User: A lone tryptophan sits in a loop beside the helices of this binding site, on an OmdA domain containing protein from Actinomycetes.

The target sequence: MNRIEFITCADAAEWTAWLAANHDDAGEVWVRIAKKGAPEPSVTITETLDGALCYGWIDSHRRAYDADHYLQRYSPRRPRSPWSRLNIAKAAALIAAGRMRTAGFAAIEQAVTTGSWTGPAPAMPGSTDDHTESLAGDSRAIPG

The starting minibinder, 87 residues long: GKTREEKEKDFEKAQKEYRETVKLFGEENKKLDKELKKLIRAMRADPGKATKKVAERMAEIAPAQLNMANTLSDMYENLKKMLKELQ

Backbone model:
Amino acid sequence: MNRIEFITCADAAEWTAWLAANHDDAGEVWVRIAKKGAPEPSVTITETLDGALCYGWIDSHRRAYDADHYLQRYSPRRPRSPWSRLNIAKAAALIAAGRMRTAGFAAIEQAVTTGSWTGPAPAMPGSTDDHTESLAGDSRAIPG
Amino acid sequence: GKTREEKEKDFEKAQKEYRETVKLFGEENKKLDKELKKLIRAMRADPGKATKKVAERMAEIAPAQLNMANTLSDMYENLKKMLKELQ
């Protein structure tokens, strides 16, 4: 079985440097992350997600690696990928901190345009009125 | 305890409040979405206009949207609970 190619980053600065150099050209990257209690530190899972969001990237698949590490995949966010409330809150904090980059802002703009930034309110419990909103020309229609 | 009739009136009142809040927050959220998109597009067209004031405004929009979403989620969960108590 072929090994997954991955990078190592000692800290958030090394991860950010990789993103700055590669975010436009790479289709993905796997980052090896030290588990809780590992003898040597690495960039943390929180730091990798924060850095990814700054450049319009997002986490996805995770793979076991060894007793002390796992691999976390990052790739560019797709235009219609929904934003979780957690990631929206993280994006706001990154903007306030001056860390959000142009590619990160572009991902937010695309999400607003496609209706992927904030979702619809849940339908009334026991109701079938979801299609009523659609029949009214729901503004969530995905722009072309 | 409340009677079934009292519970039904409470549920109907909560349903009305939810519908009204969905409409109000939906209108406000559309305004905030438009403002956020406009600010981002302006910054992308001319990065030199990414002032501290613009960044602060953008950073305020997401928490405002999340507060509305969280309020609606809480109201929705309460409606689910009330509906179960009527069944």
């Amino acid at each position: 079985m072929n090994r997954i190619e991955f990078i190592t980053c000692a800290d958030a600065a090394e991860w950010t440097a990789w993103l700055a150099a590669n975010h436009d050209d790479a289709g993905e990257v796997w980052v090896r992350i030290a588990k809780k209690g590992a003898p040597e530190p690495s960039v943390t899972i929180t730091e990798t997600l924060d850095g990814a969001l700054c450049y319009g990237w997002i986490d996805s698949h995770r793979r076991a690696y060894d007793a002390d590490h796992y691999l976390q995949r990052y790739s560019p966010r797709r235009p219609r990928s929904p934003w979780s409330r957690l990631n929206i809150a993280k994006a706001a904090a990154l903007i306030a901190a001056g860390r959000m980059r142009t590619a990160g802002f572009a991902a937010i703009e695309q999400a607003v345009t496609t209706g992927s930034w904030t979702g619809p309110a849940p339908a009334m419990p026991g109701s079938t009125d979801d299609h009523t909103e659609s029949l009214a020309g729901d503004s969530r229609a995905i722009p072309g | 305890g409340k009677t079934r009739e009292e519970k039904e009136k409470d549920f109907e009142k909560a349903q009305k409040e939810y519908r009204e809040t969905v409409k109000l927050f939906g209108e406000e959220n559309k305004k905030l979405d438009k403002e956020l998109k406009k600010l981002i597009r302006a910054m992308r067209a001319d990065p030199g206009k990414a002032t501290k004031k613009v960044a602060e405004r953008m950073a305020e929009i997401a928490p405002a949207q999340l507060n509305m979403a969280n309020t609606l989620s809480d109201m929705y969960e309460n409606l689910k609970k009330m509906l179960k108590e009527l069944q």

How do they meet?

Expert: Two binder helices lie against that tryptophan, Trp117, and the target helices and loops around it. All the structures and effects described here are computational predictions, assessed at the interface rather than measured.

User: What does the binder replacement Tyr76Gly do to affinity for the target?

Expert: Tyr76, on the second helix, rests against target Pro122 and Pro125. Glycine reduces predicted affinity. It only grazes Pro125, and binder Ser73 loses its hydrogen bond to target Arg85. The ring probably supplies a surface for the prolines that glycine cannot.

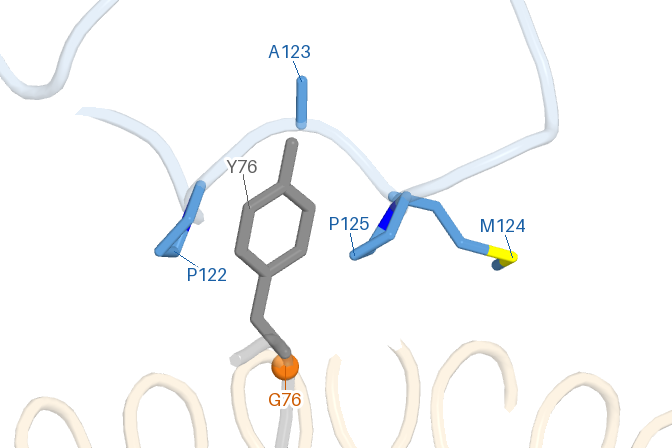
Tyr76Gly beside target Pro122 and Pro125, with the old side chain in gray, the new residue in orange and target residues in blue. Here and below, any dashes link polar atoms that lie close in one sampled model; the text counts only contacts that most of the models share.

User: How does predicted affinity change with Tyr18Phe?

Expert: Tyr18, on the first helix, touches target Met124 and hydrogen-bonds to the backbone of Pro122. Predicted affinity falls. Phenylalanine keeps the Met124 contact but has no hydroxyl for the bond, which likely explains the loss.

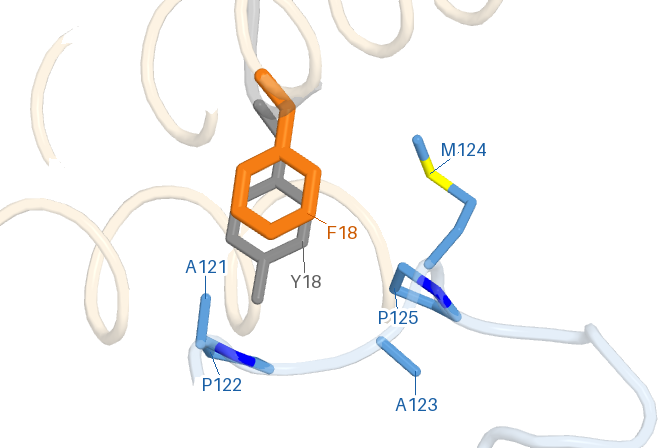
Tyr18Phe alongside the target stretch from Ala121 to Pro125.

User: How does Tyr76Phe compare with the best design so far?

Expert: That is still the starting design, with Tyr76 against target Pro122 and Pro125. The variant falls short in predicted affinity. Both proline contacts survive, while binder Lys37 loses contact with target Glu109. The hydroxyl may matter, but the local contacts do not show why.

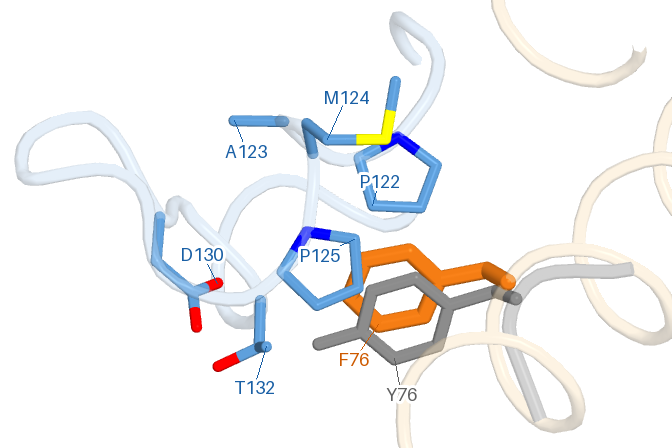
Tyr76Phe with target Pro122, Pro125, Asp130 and Thr132.

User: What does Leu79Met do to affinity?

Expert: Leu79, on the second helix, leans on target Pro125. The replacement leaves modelled affinity about the same. Methionine also reaches target Met124, but contacts elsewhere are both gained and lost, perhaps cancelling out. Leucine stays.

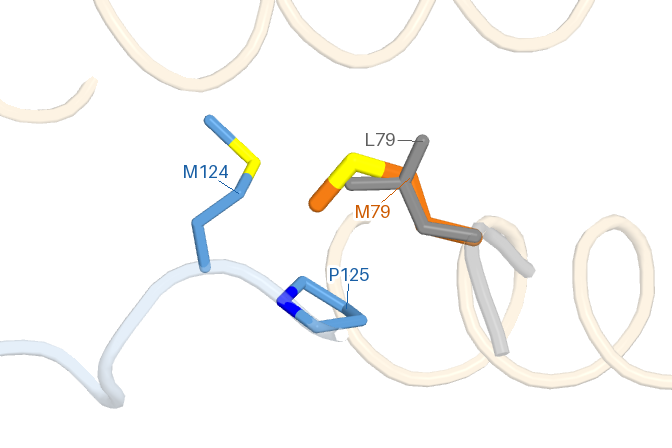
Leu79Met next to target Met124 and Pro125.

User: Describe the change resulting from Ala55Arg.

Expert: Ala55, on the second helix, only brushes target Ile95. Predicted affinity rises, and this becomes the best design so far. Arginine extends to target Gly98, and binder Met58 gains contact with Ile95. The longer side chain probably spans a gap at the end of that target helix.

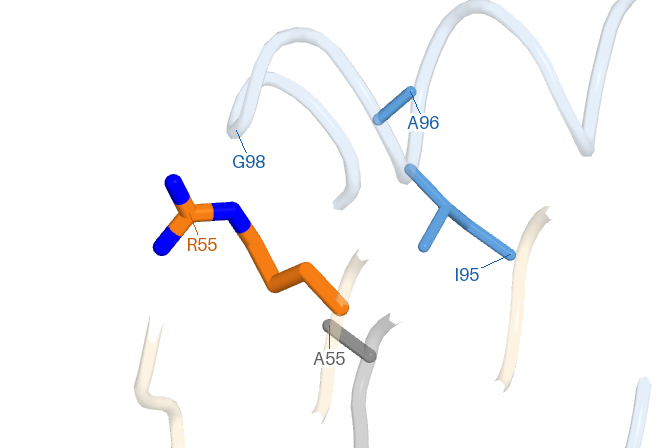
Ala55Arg near target Ile95, Ala96 and Gly98.

User: How does Met43Val/Ala69Met compare with that design?

Expert: Met43, on the first helix, contacts target Phe105, while Ala69, on the second, has a backbone hydrogen bond with target Arg85. The pair outperforms it in predicted affinity, and both replacements carry forward with Arg55. Valine still touches Phe105, as binder Arg44 now does. Met69 keeps the bond and settles against target Arg85, Thr118 and Pro143. Filling that space plausibly helps, though this step isolates neither replacement.

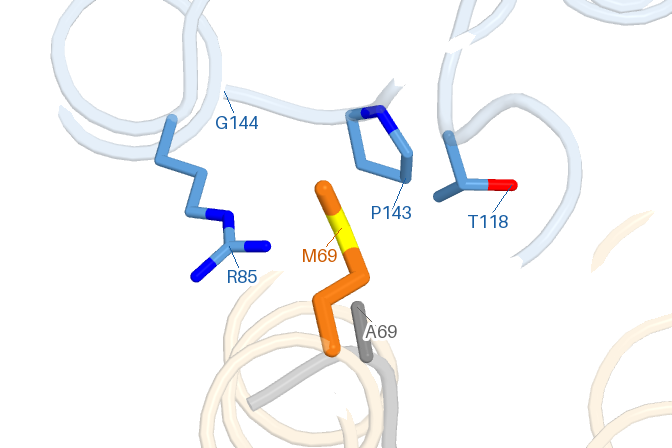
Ala69Met among target Arg85, Thr118, Pro143 and Gly144.

User: What does Arg44Tyr do to affinity?

Expert: Arg44, on the first helix, lies against target Phe105 and Ala106 and forms a salt bridge with Glu109. Tyrosine reduces computed affinity. It touches target Thr102 and Ala106 and hydrogen-bonds to the latter's backbone, which apparently cannot make up for the lost charge pair and Phe105 contact.

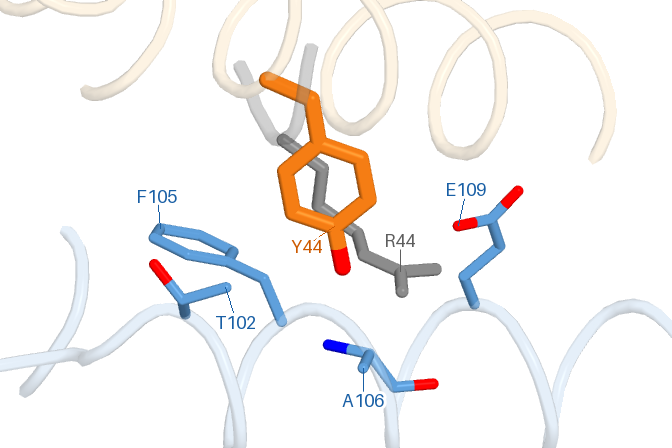
Arg44Tyr with target Thr102, Phe105, Ala106 and Glu109.

User: What change follows from Ile40Met/Arg55Ile?

Expert: Ile40, on the first helix, nestles against target Phe105, Ile108 and Glu109. Arg55 now touches target Ile95 and Gly98 and hydrogen-bonds to the backbones of Ile95 and Ala96. Predicted affinity falls. Met40 loses the Glu109 contact, and Ile55 touches Ile95 and Ala96 without bonding to them. Either loss could be responsible.

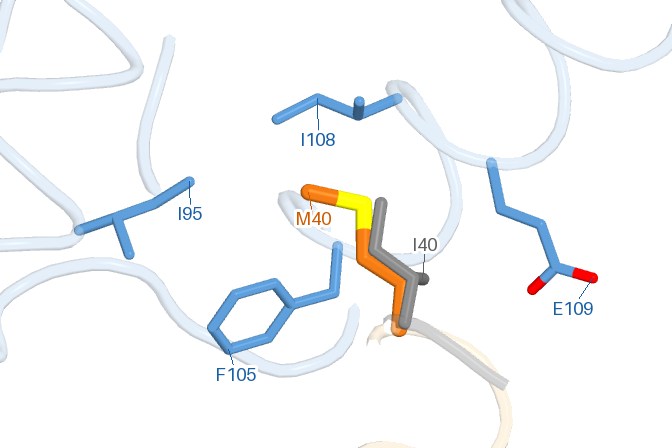
Ile40Met with target Ile95, Phe105, Ile108 and Glu109.

User: How does Val22Arg/Ile40Trp compare with the best design so far?

Expert: Val22, on the first helix, meets target Ala121, and Ile40 sits against Phe105, Ile108 and Glu109. The variant falls far short in predicted affinity. Arg22 adds hydrogen bonds to the target backbone at Ala121 and Pro122, while Trp40 trades Ile108 for Thr102 and Ala106. The binder shifts, and its Val43 and Arg44 leave Phe105. Tryptophan may be too bulky here, but Arg22 could share the blame.

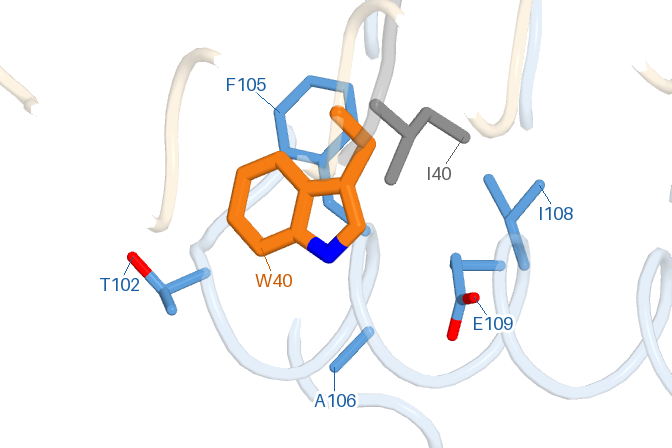
Ile40Trp with target Thr102, Phe105, Ala106, Ile108 and Glu109.

User: What does Ile40Ser do to affinity?

Expert: This step changes only the isoleucine facing target Phe105, Ile108 and Glu109. It reduces predicted affinity sharply. Serine retains just the Phe105 contact, and the binder moves on the target. A small polar side chain probably leaves this largely hydrophobic patch poorly covered.

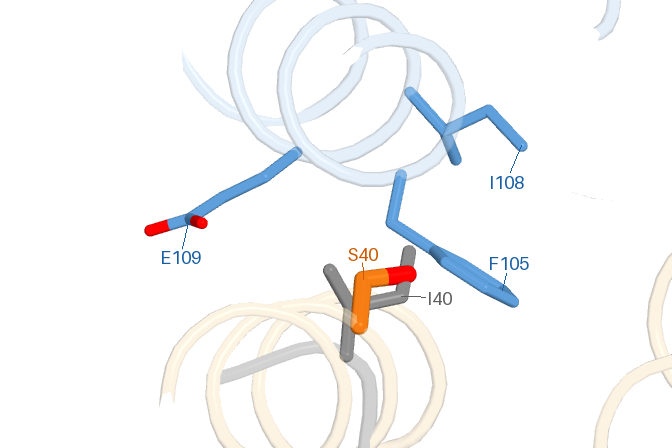
Ile40Ser facing target Phe105, Ile108 and Glu109.

User: Describe the change resulting from Gln65Lys/Leu66Thr.

Expert: Both sit on the second helix. Gln65 hydrogen-bonds to target Trp117 and touches Thr118, and Leu66 lies against target Arg85, Ile88 and Ala89. Predicted affinity falls steeply. Lysine touches Trp117 without the bond, and threonine makes no consistent target contact. Binder Val22 and Asn29 also lose their links to target Ala121 and Thr118. Lost bonding and lost hydrophobic packing may both contribute.

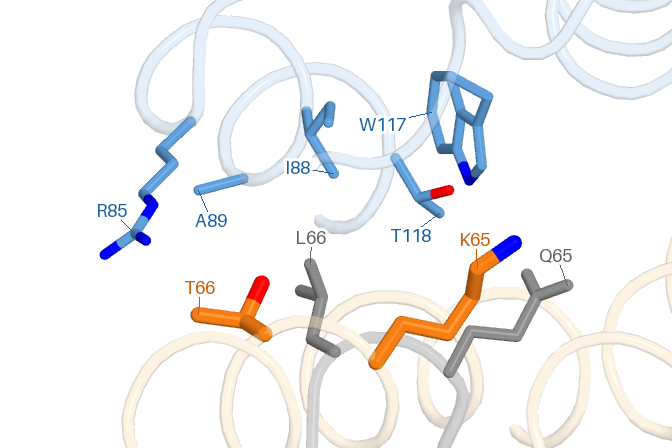
Gln65Lys/Leu66Thr with target Arg85, Ile88, Ala89, Trp117 and Thr118.

User: How does Ser73Asp compare with the best design so far?

Expert: Ser73, on the second helix, hydrogen-bonds to target Arg85. The variant is a close match in predicted affinity, so serine stays. Aspartate makes a salt bridge with Arg85, but the cost of stripping water from the charges may offset that gain.

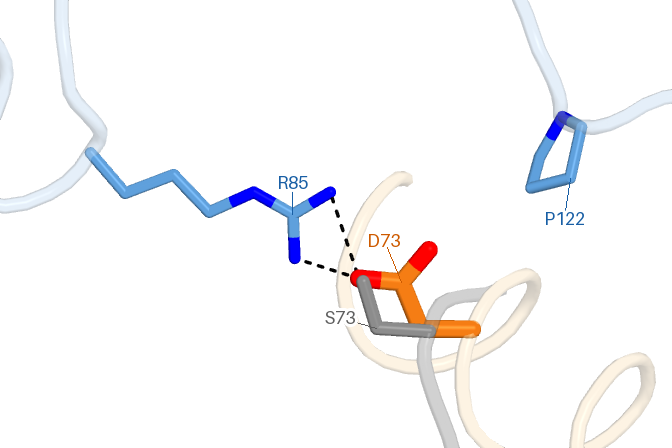
Ser73Asp near target Arg85 and Pro122.

User: What does Leu66Trp do to affinity?

Expert: Leu66 fits against target Arg85, Ile88 and Ala89. Tryptophan reduces modelled affinity. It keeps only the Arg85 contact, and binder Met69 no longer lies against Arg85 or Thr118. The large ring seems to fit poorly and disturb its neighbour.

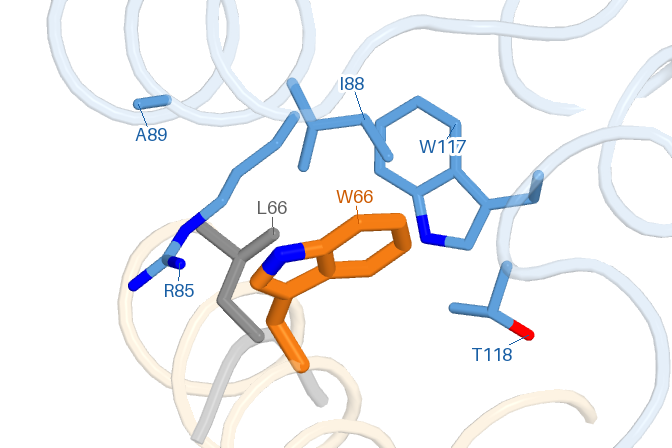
Leu66Trp with target Arg85, Ile88, Ala89, Trp117 and Thr118.

User: What change follows from Arg41Lys?

Expert: Arg41, on the first helix, touches target Glu109 and forms a salt bridge with it. Predicted affinity holds steady. Lysine preserves both interactions, suggesting that either positive side chain serves. Arginine stays.

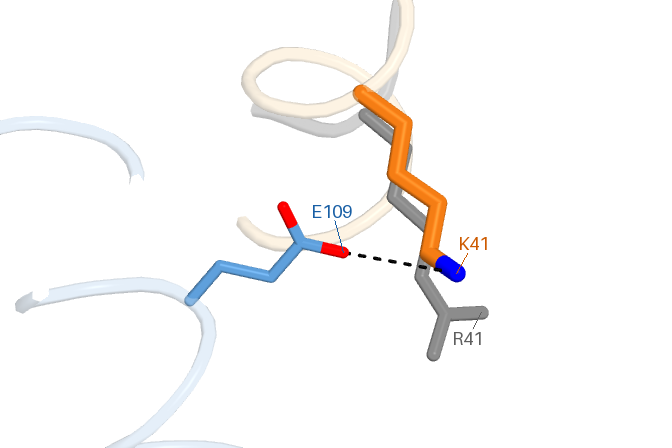
Arg41Lys opposite target Glu109.

User: How does Leu72Phe compare with the best design so far?

Expert: Leu72, on the second helix, scarcely reaches target Ala121. The two designs match closely in computed affinity. Phenylalanine makes fuller contact with Ala121, but an alanine probably offers too little surface to matter. Leucine is kept.

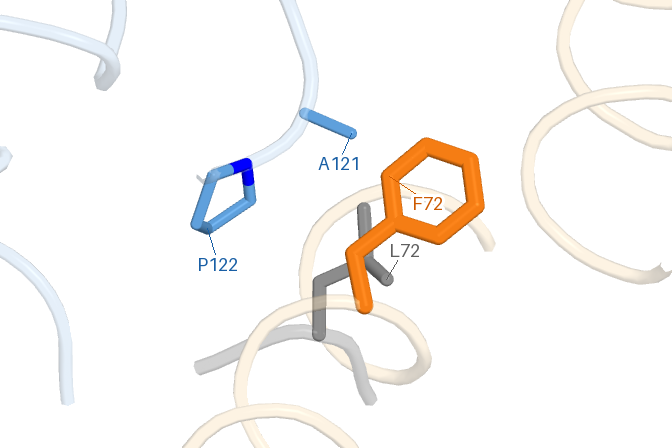
Leu72Phe beside target Ala121 and Pro122.

User: What does Pro63Leu do to affinity?

Expert: Pro63, within the second helix, only skims target Ala92 in the best design so far. Leucine raises predicted affinity and carries forward. It rests more fully on Ala92. That fit may explain the gain, as may removing a proline, which tends to strain a helix.

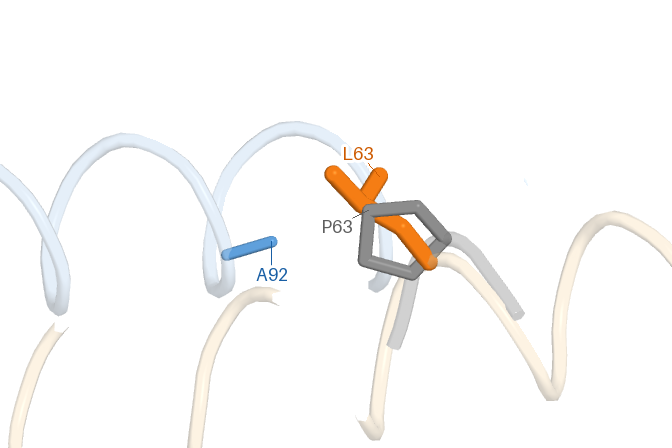
Pro63Leu next to target Ala92.

User: Describe the change resulting from Asp33Trp.

Expert: Asp33, on the first helix, contacts target Val112. Predicted affinity falls, so aspartate stays. Tryptophan keeps that contact and adds target Gly115, Trp117, Ala136 and Ile142, so the contacts do not explain the decline.

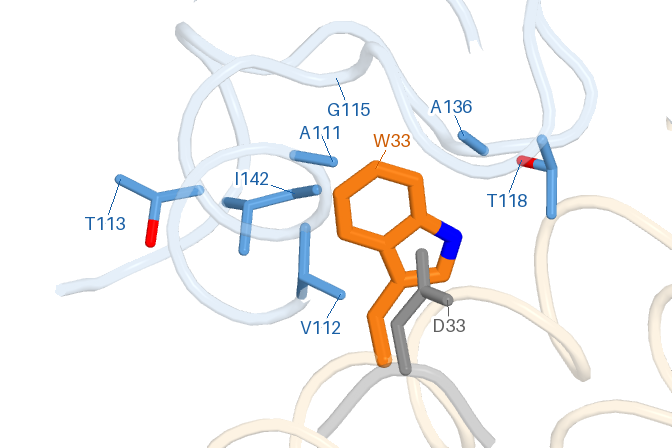
Asp33Trp with target Val112, Gly115, Ala136 and Ile142.

User: Which design ranks best overall?

Expert: The one carrying Met43Val/Ala55Arg/Pro63Leu/Ala69Met. Its predicted affinity ranks far above that of the start, and its interface is modelled with confidence.

Its sequence: GKTREEKEKDFEKAQKEYRETVKLFGEENKKLDKELKKLIRAVRADPGKATKKVRERMAEIALAQLNMMNTLSDMYENLKKMLKELQ

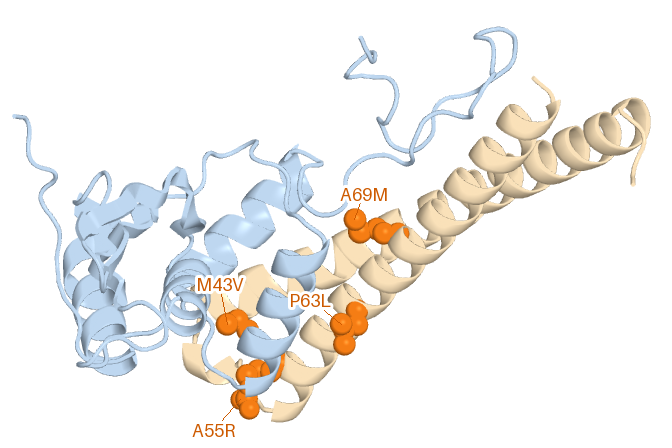
The whole final complex, with the target in pale blue, the binder in pale orange and side chains that differ from the start as orange spheres.

User: What does this target want from a binder?

Expert: The predictions favor medium-sized hydrophobic side chains against the target helices: binder Ile40 on Phe105 and Ile108, Leu66 on Arg85 and Ala89, and Leu63 on Ala92. Binder Val43 by target Phe105 and Met69 by target Arg85, Ile88 and Thr118 are supported only as a pair.

Around that packing, they favor binder Arg55 bonding to the backbone of Ile95 and Ala96, and positive charges facing target Glu109, with arginine at position 44 and arginine or lysine at 41. Along the target loop from Pro122 to Pro125, they prefer tyrosine over phenylalanine at binder positions 18 and 76. Binder Gln65, bonded to Trp117, looks worth keeping, although its effect is not isolated.

They disfavor serine at binder position 40, glycine at 76, tyrosine at 44 and tryptophan at 33 or 66, and possibly at 40. Extra contact at 72 or 79, or a new salt bridge at 73, brings no clear predicted gain, so fit appears to count for more than simply touching more of the target.